Researcher: The target is Olfactomedin-like protein 2B from Eupercaria, possibly a single domain of it: VQFAVDESGLWLLYPALDTEGFHQEVILLLHLRHRDLQPIQSFRTGLRRGRYGNSFLVCGVLYAVNSMEHRYANVTYAFDTHTLTHTVPSLAFTNMHTHTSQVAYCPMDKKLYAWDNAHQMTYDLVFAY

The starting design is a 91-residue minibinder: SESNVQRIYRFVLDELARTTSPAKAFNLSLVMEYLIGRSDPRNARRLTRIHRIMRRTVRAHAAGRLSDAGFARRIARLRDRFLAVVRRIES

Folding the sequences together gives this model.
């Protein structure tokens, strides 16, 4: 269970068993009402726990990196909660110290923070327009 | 009885006091900042003062200047102070 904050507010990433009988945990993404933490909306993301490294949420889009241990990795998963579309982007992501245990997006400064072998890393997010 | 706002702050702050992960502590601090920002502006100022001390404590722990036990004790004390202010605001 992981909280996230982005431009759309407060979210919860919750691992659950796949209801289609594959017995593999998938991530449910819950958009939360801040006043009572009740889900406003839930999304079946298709993000399988263990298939990707770190994930993070920016502007209502869930991204996942394909490895937490390869120095030169890629963001290869995107799920847009506004359009309900899943895409396979290819955005570079560097795990400088080859073990990024967690990432957290900060919408107040628009930076992604990461903890990579006990080093705090900061990434400026640059998206192609 | 405890209001929804008090329950939510308690839940997040209990998780903060319990974690030994600097990454999780940073993330919970962002959640706290978001929640405080959604409160009444007068209340936000009082709560922000306490949260700044929590953020400093989170940074000190991440830098290795506090043990896990020392971190947990300081966050628990700040949580209790924070919740006391929330209760006074709501009374």
């Amino acid at each position: 269970v992981q909280f996230a904050v982005d431009e759309s507010g407060l979210w919860l990433l919750y691992p659950a068993l796949d209801t289609e009988g594959f017995h593999q945990e998938v991530i449910l993404l819950l958009h939360l009402r801040h006043r009572d933490l009740q889900p406003i909306q839930s999304f079946r993301t298709g993000l399988r726990r263990g298939r990707y490294g770190n994930s993070f949420l920016v502007c209502g889009v869930l991204y996942a990196v394909n490895s937490m241990e390869h120095r030169y990795a890629n963001v290869t998963y995107a799920f847009d909660t506004h359009t309900l579309t899943h895409t396979v982007p290819s955005l570079a992501f560097t795990n400088m110290h080859t073990h990024t245990s967690q990432v957290a997006y900060c919408p107040m400064d628009k930076k992604l923070y990461a903890w990579d072998n006990a080093h705090q890393m900061t990434y400026d997010l640059v998206f192609a327009y | 009885s405890e209001s929804n706002v008090q329950r939510i702050y308690r839940f997040v702050l209990d998780e903060l006091a319990r974690t030994t992960s600097p990454a999780k502590a940073f993330n919970l601090s962002l959640v706290m900042e978001y929640l405080i920002g959604r409160s009444d502006p007068r209340n936000a100022r009082r709560l922000t003062r306490i949260h700044r001390i929590m953020r400093r404590t989170v940074r000190a722990h991440a830098a290795g200047r506090l043990s896990d036990a020392g971190f947990a004790r300081r966050i628990a004390r700040l949580r209790d102070r924070f919740l006391a202010v929330v209760r006074r605001i709501e009374s």

How does it sit?

Modeller: Each effect rests on how a predicted interface is rated, so structures and outcomes are computed, not measured. Binder helix 2 lies across the target's strands. Its A23 and F26 cover target Q102, A104, Y113 and W115, its N27 hydrogen-bonds to the backbone of target F3, and its L30 rests on target C106. Further along, binder V31 and Y34 meet a largely nonpolar patch around target L10. From helix 1, I8 leans on the target loop at R35, D36 and L37.

This design is the reference until a variant with better predicted binding replaces it.

Researcher: Is Y34W expected to increase affinity?

Modeller: No, a decrease is expected. Tryptophan at this helix 2 position touches target V5, G9, L10 and H34 just as tyrosine does, so the contacts don't explain the loss.

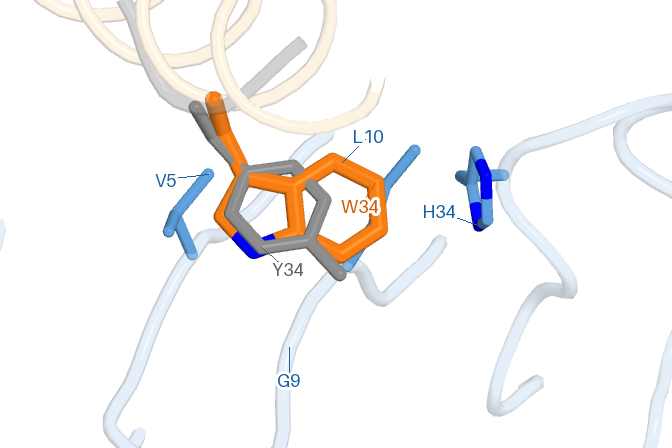
Y34W beside target V5, G9, L10 and H34, with the old side chain gray, the new one orange and target residues blue. In every panel, a dashed line is a polar contact in that particular model; some don't hold up in repeat predictions, and the text doesn't count them.

Researcher: Is N4K/F26V an upgrade over the reference?

Modeller: No, it's a large predicted downgrade. Position 4 in helix 1 only grazes target R35 and D36 either way. Valine at 26 loses target A104, Y113 and W115 and merely brushes Q120, suggesting it is too short for this patch.

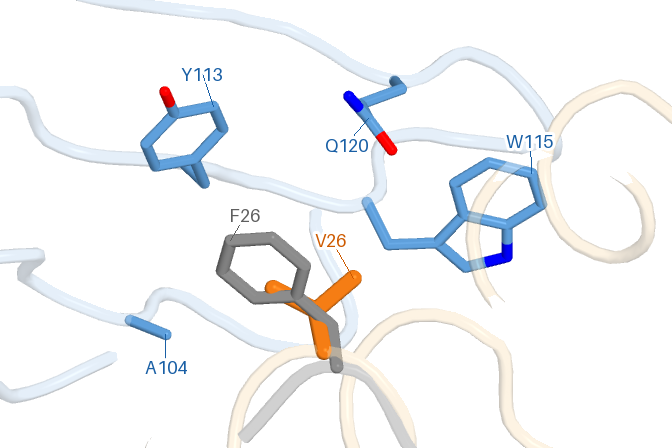
F26V with target A104, Y113, W115 and Q120.

Researcher: How does P22L/F26Y/N27Q fare?

Modeller: Far worse in the prediction, with no reliable placement on the target. The mutations alter a light touch on target W115, the packing beside it and the hydrogen bond to target F3 all at once, so their effects can't be separated.

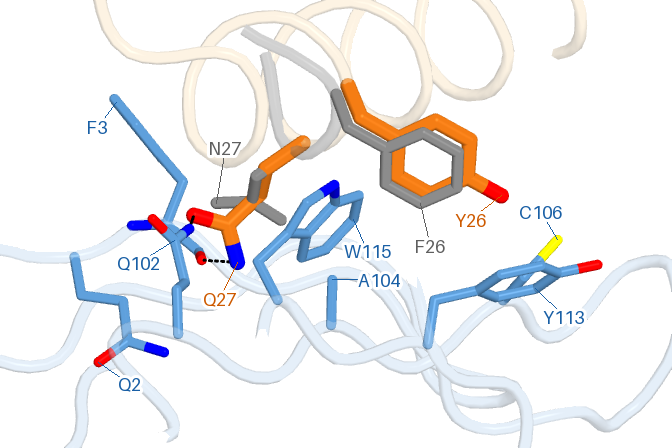
N27Q and F26Y near target F3, Q102, A104, Y113 and W115.

Researcher: Would you rate L30M/V31F/R38Q positive, negative or null for affinity?

Modeller: Negative, by prediction, and the binder shifts. Its residue 30 trades target C106 for H34, its larger residue 31 adds target L37 to F3 and L10, and its residue 38 leaves target H34 to skim R35. The added bulk may displace helix 2.

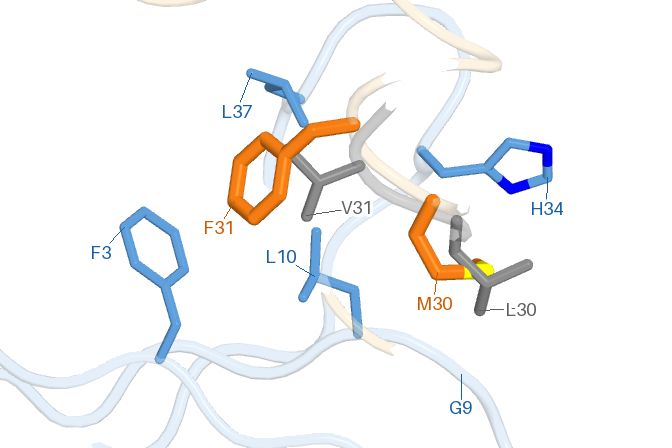
V31F and L30M with target F3, L10, H34 and L37, the old binder laid onto the new pose.

Researcher: Should V5K/L28F/Y34L raise affinity?

Modeller: No, it is expected to fall. In a shifted pose, binder K5 reaches target D36 and L37, and binder F28 keeps target F3. Leucine at 34 loses the tyrosine's contacts with target L10 and H34, which may outweigh the gain.

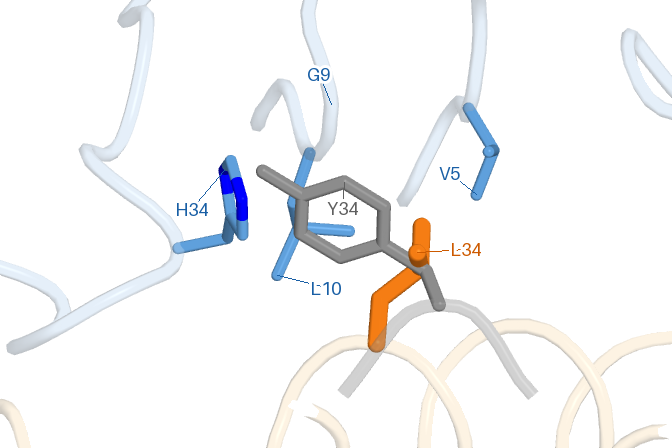
Y34L beside target V5, G9, L10 and H34.

Researcher: Is L30K an upgrade for binding?

Modeller: No, it's modelled as a large downgrade. Leucine covers target C106, whereas the lysine variant finds no dependable pose. A charge is probably costly against that nonpolar side chain.

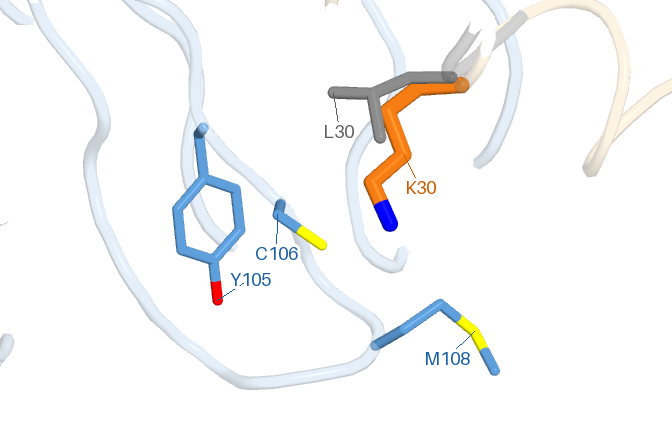
L30K near target Y105, C106 and M108.

Researcher: How does I8L/L30Y compare with the reference?

Modeller: It is predicted to fare far worse, and its placement is uncertain. Different branching against the target's R35 to L37 loop, a bulky ring at target C106, or both could be responsible.

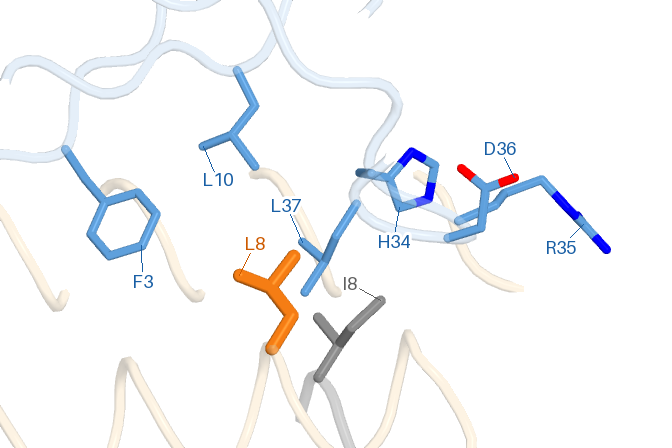
I8L with target F3, R35, D36 and L37.

Researcher: What rating does F11Y/S21V/F26W get?

Modeller: Strongly negative for predicted affinity, with no trustworthy pose. In the reference, binder F11 lies on target F3, and binder loop residue S21 just reaches target Q102. Enlarging two aromatics while removing serine's hydroxyl leaves several possible causes.

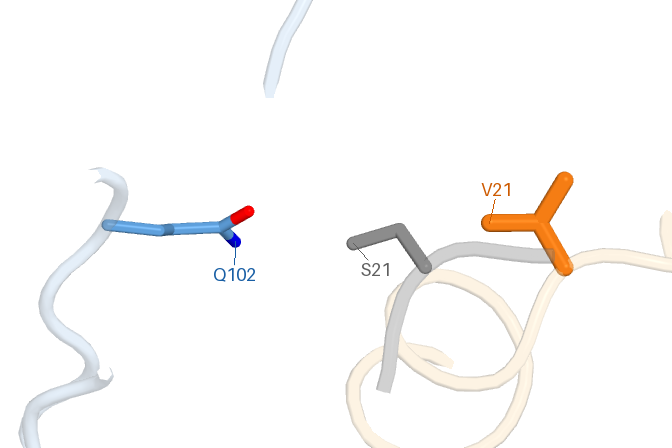
S21V beside target Q102, the variant laid onto the earlier design's pose.

Researcher: Is V31L expected to strengthen binding?

Modeller: No, a large decrease is expected. Valine nestles against target F3 and L10, while with leucine the binder can't be placed reliably. Both are hydrophobic, so shape seems to matter here.

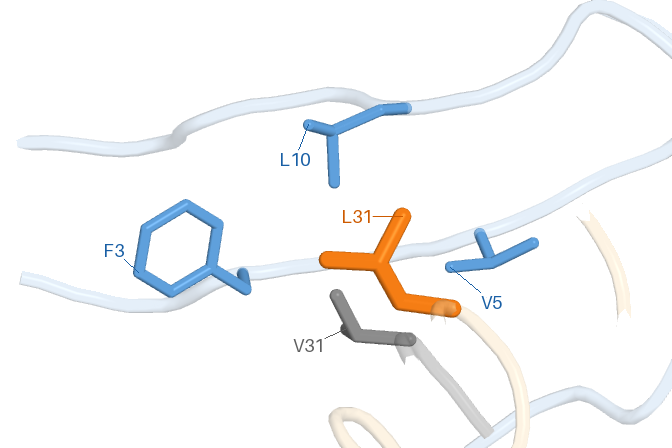
V31L among target F3, V5 and L10.

Researcher: Would V5P/L30F/Y34H be an upgrade?

Modeller: No, a predicted downgrade. Binder F30 spreads over target A104, Y105, C106 and Y113, but binder F26 loses target A104 and Y113, as though the rings compete. Histidine at binder 34 drops target H34, and proline, which can disrupt helices, gives up a faint contact with target R35.

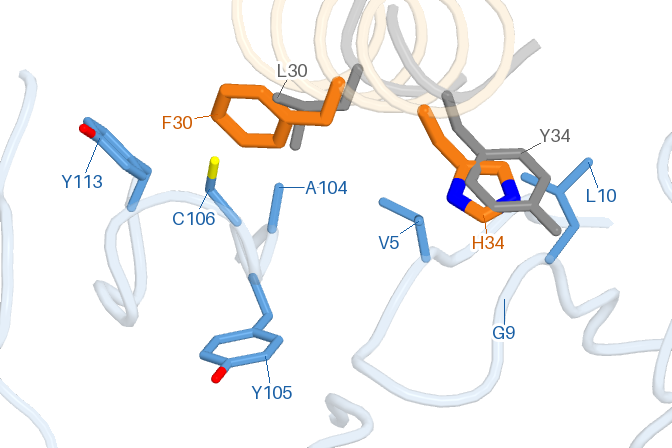
L30F and Y34H with target V5, G9, L10, A104, Y105, C106 and Y113.

Researcher: Briefly, how does I8V/F26L/N27D do?

Modeller: Far worse, as modelled. Binder V8 loses target R35, binder L26 hardly reaches target Y113, and binder D27 lacks the hydrogen bond to target F3. Thinner contact on both helices is the likely cause.

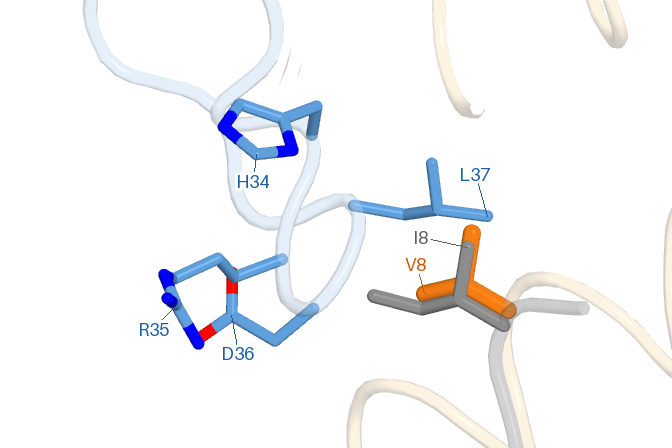
I8V beside target H34, R35, D36 and L37.

Researcher: And F26Y alone: positive, negative or null?

Modeller: Negative for expected affinity. The ring keeps target Y113 and W115 but loses A104, so the added hydroxyl may fit this patch poorly.

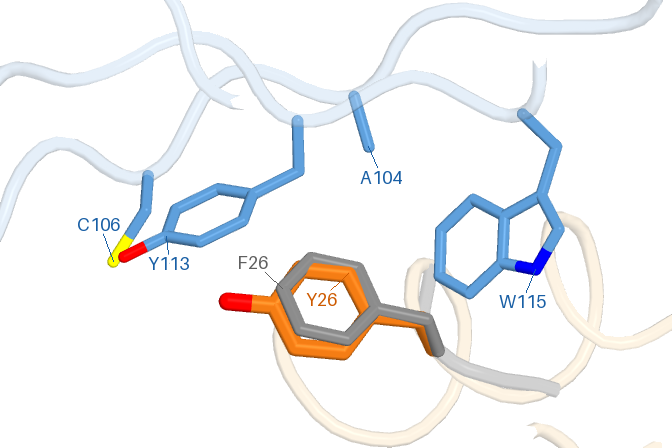
F26Y with target A104, C106, Y113 and W115.

Researcher: Is higher affinity expected from F26Y/L35I/R38K?

Modeller: No, lower affinity is expected. This time tyrosine keeps target A104 and Y113 but loses W115, again covering only part of the patch. Binder residue 35 loses its slight touch on target H34, while binder K38 stays against that histidine.

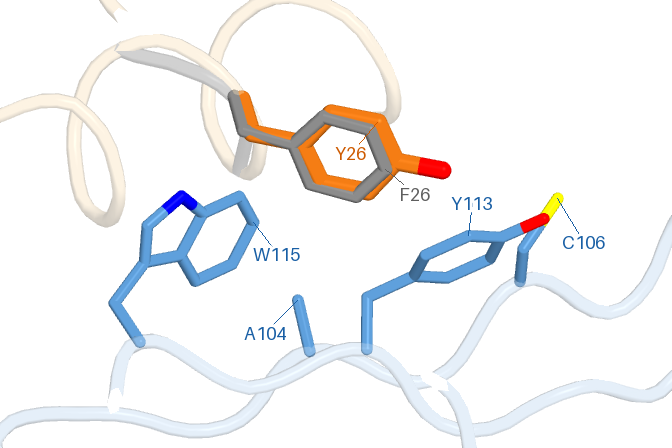
F26Y near target A104, C106, Y113 and W115.

Researcher: Is Y9F/F26M/N27T an upgrade?

Modeller: Yes, a predicted upgrade, and it becomes the reference. Flexible, nonpolar methionine keeps target A104, Y113 and W115. Threonine replaces the hydrogen bond to target F3 with packing, and binder position 9 makes no lasting contact either way. Elsewhere, binder S21 gains a hydrogen bond to target Q102, and target V5 passes from binder Y34 to L30 and V31. No single mutation can take the credit.

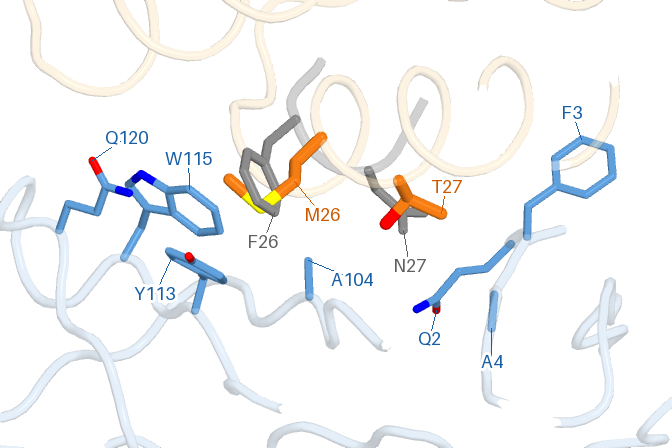
F26M and N27T with target F3, A104, Y113 and W115.

Researcher: How does P22V/E33H/R38T fare against that reference?

Modeller: Far worse by prediction, without a settled pose. In the reference, binder P22 sits on target Q102 and W115, binder E33 grazes target M108, and binder R38 lies against target H34. Disturbing both ends of helix 2 may unseat it.

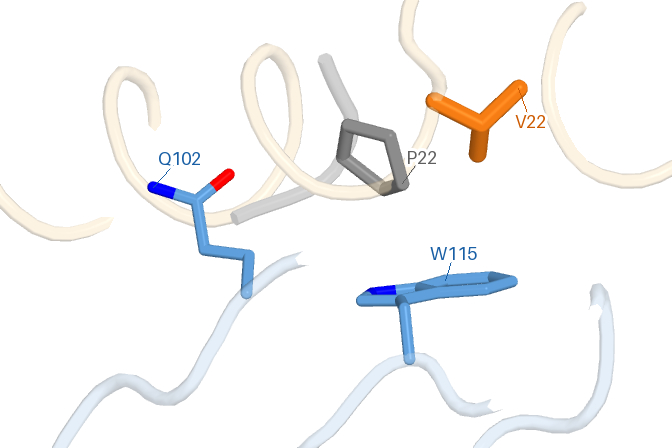
P22V beside target Q102 and W115.

Researcher: How would you rate R38V/A76G/E90M?

Modeller: Strongly negative for computed affinity, with placement unclear. Valine probably lacks arginine's reach to target H34. Binder positions 76 and 90, in helix 4, have no stable target contact in the reference, though glycine could weaken that helix.

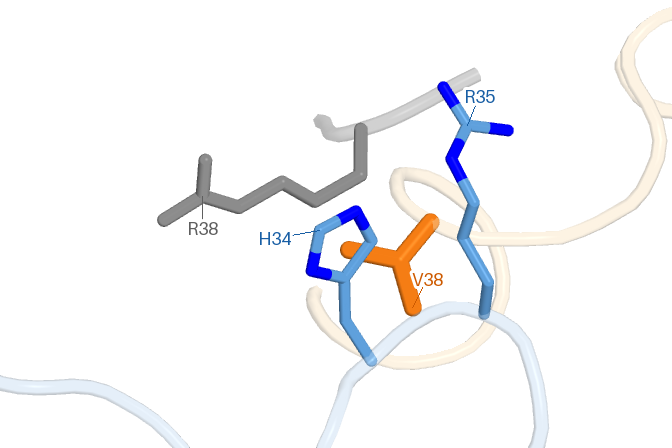
R38V near target H34 and R35.

Researcher: Is A23V/T27Q expected to increase affinity?

Modeller: Yes, a large increase is expected, making this the reference. Alanine at 23 touches target W115 and Q102, with a backbone hydrogen bond to the latter. Valine instead fits against target A104, Y113, A114, W115 and Q120, while binder residue 27 moves from target F3 to A104.

The pose shifts, giving helix 1 new contacts: N4 hydrogen-bonds to the backbone of target L37, binder V5 touches that leucine, and binder I8 gains target F3 while leaving D36. Binder M26 loses target W115, and binder L30 loses target V5. Fuller nonpolar burial plausibly outweighs those losses, though neither mutation is isolated.

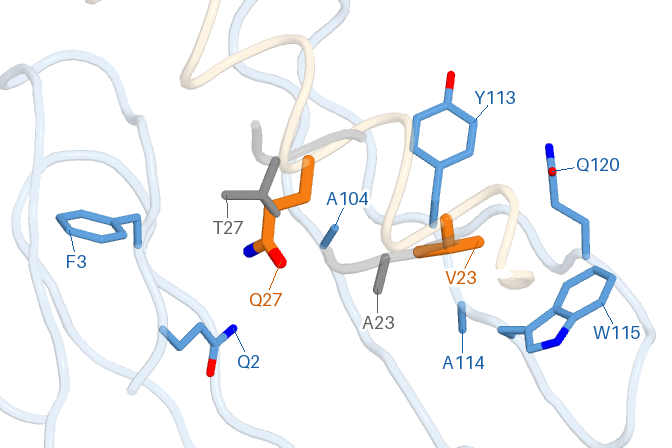
A23V and T27Q with target F3, A104, Y113, A114, W115 and Q120.

Researcher: Is N4L an upgrade on that?

Modeller: Yes, it's a modelled upgrade and is carried forward. The hydrogen bond to the backbone of target L37 gives way to leucine packing against leucine. At the interface edge, nonpolar contact may be worth more than a bond that water can replace.

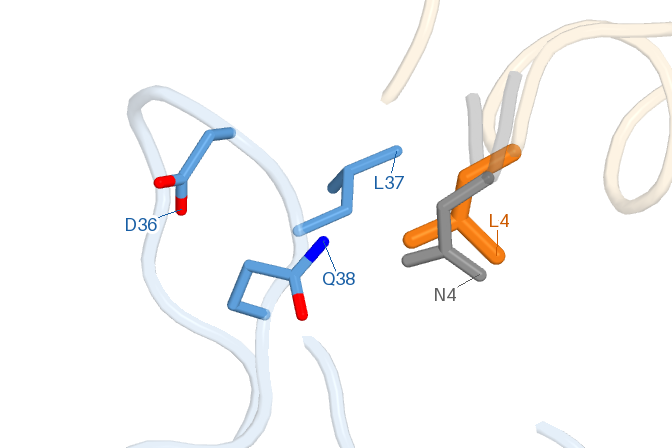
N4L beside target D36, L37 and Q38.

Researcher: How does I8G fare?

Modeller: Worse in the prediction, so I8 stays. Without a side chain, the position scarcely touches target F3 and L37. Binder R38 also loses target L37 and its hydrogen bonds to the backbone of target H34 and R35. New contacts, such as binder L4 with target Q38, apparently don't compensate.

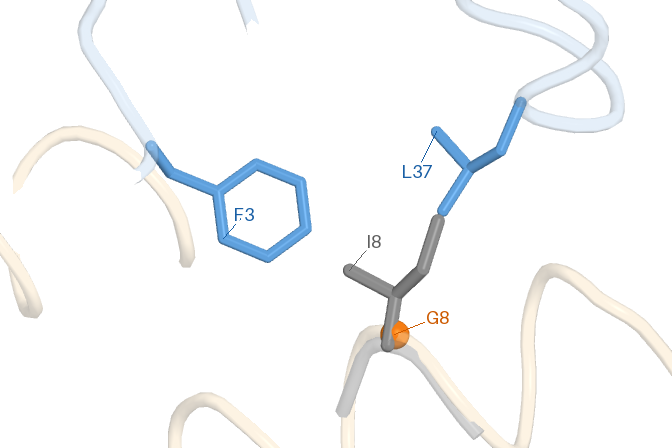
I8G with target F3 and L37.

Researcher: Which design is best overall?

Modeller: The one carrying N4L/Y9F/A23V/F26M/N27Q, with a confidently modelled interface and far better predicted binding than the start: SESLVQRIFRFVLDELARTTSPVKAMQLSLVMEYLIGRSDPRNARRLTRIHRIMRRTVRAHAAGRLSDAGFARRIARLRDRFLAVVRRIES

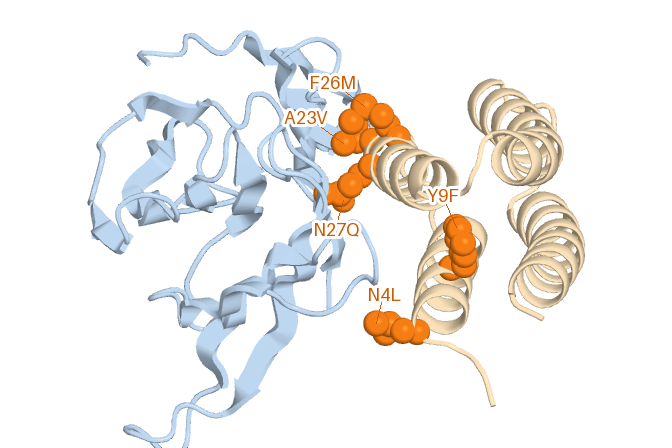
The final complex, with the target pale blue, the binder pale orange and side chains that differ from the start as orange spheres.

Researcher: What does this target want from a binder?

Modeller: The predictions favor closely fitted nonpolar side chains along helix 2: valine at 23 and methionine at 26 on the patch around target A104 and Y113, leucine at 30 on target C106, and valine at 31 against target F3, V5 and L10. From helix 1, they favor leucine at 4 and isoleucine at 8 on target L37, with binder I8 and F11 covering target F3.

Polar contacts flank this core in the favored design. Binder S21 hydrogen-bonds to target Q102, binder Y34 to target H34, and binder R38 to the backbone of target H34 and R35. Glutamine at binder 27 rests on target A104, but appears in both a losing and a winning combination, so its value may depend on its neighbors.

Single mutations argue against lysine at binder 30, leucine at 31, tyrosine at 26, tryptophan at 34 and glycine at 8. Less certainly, because they come with other mutations, the predictions also disfavor valine or leucine at 26, rings at 30 and replacing the arginine at 38.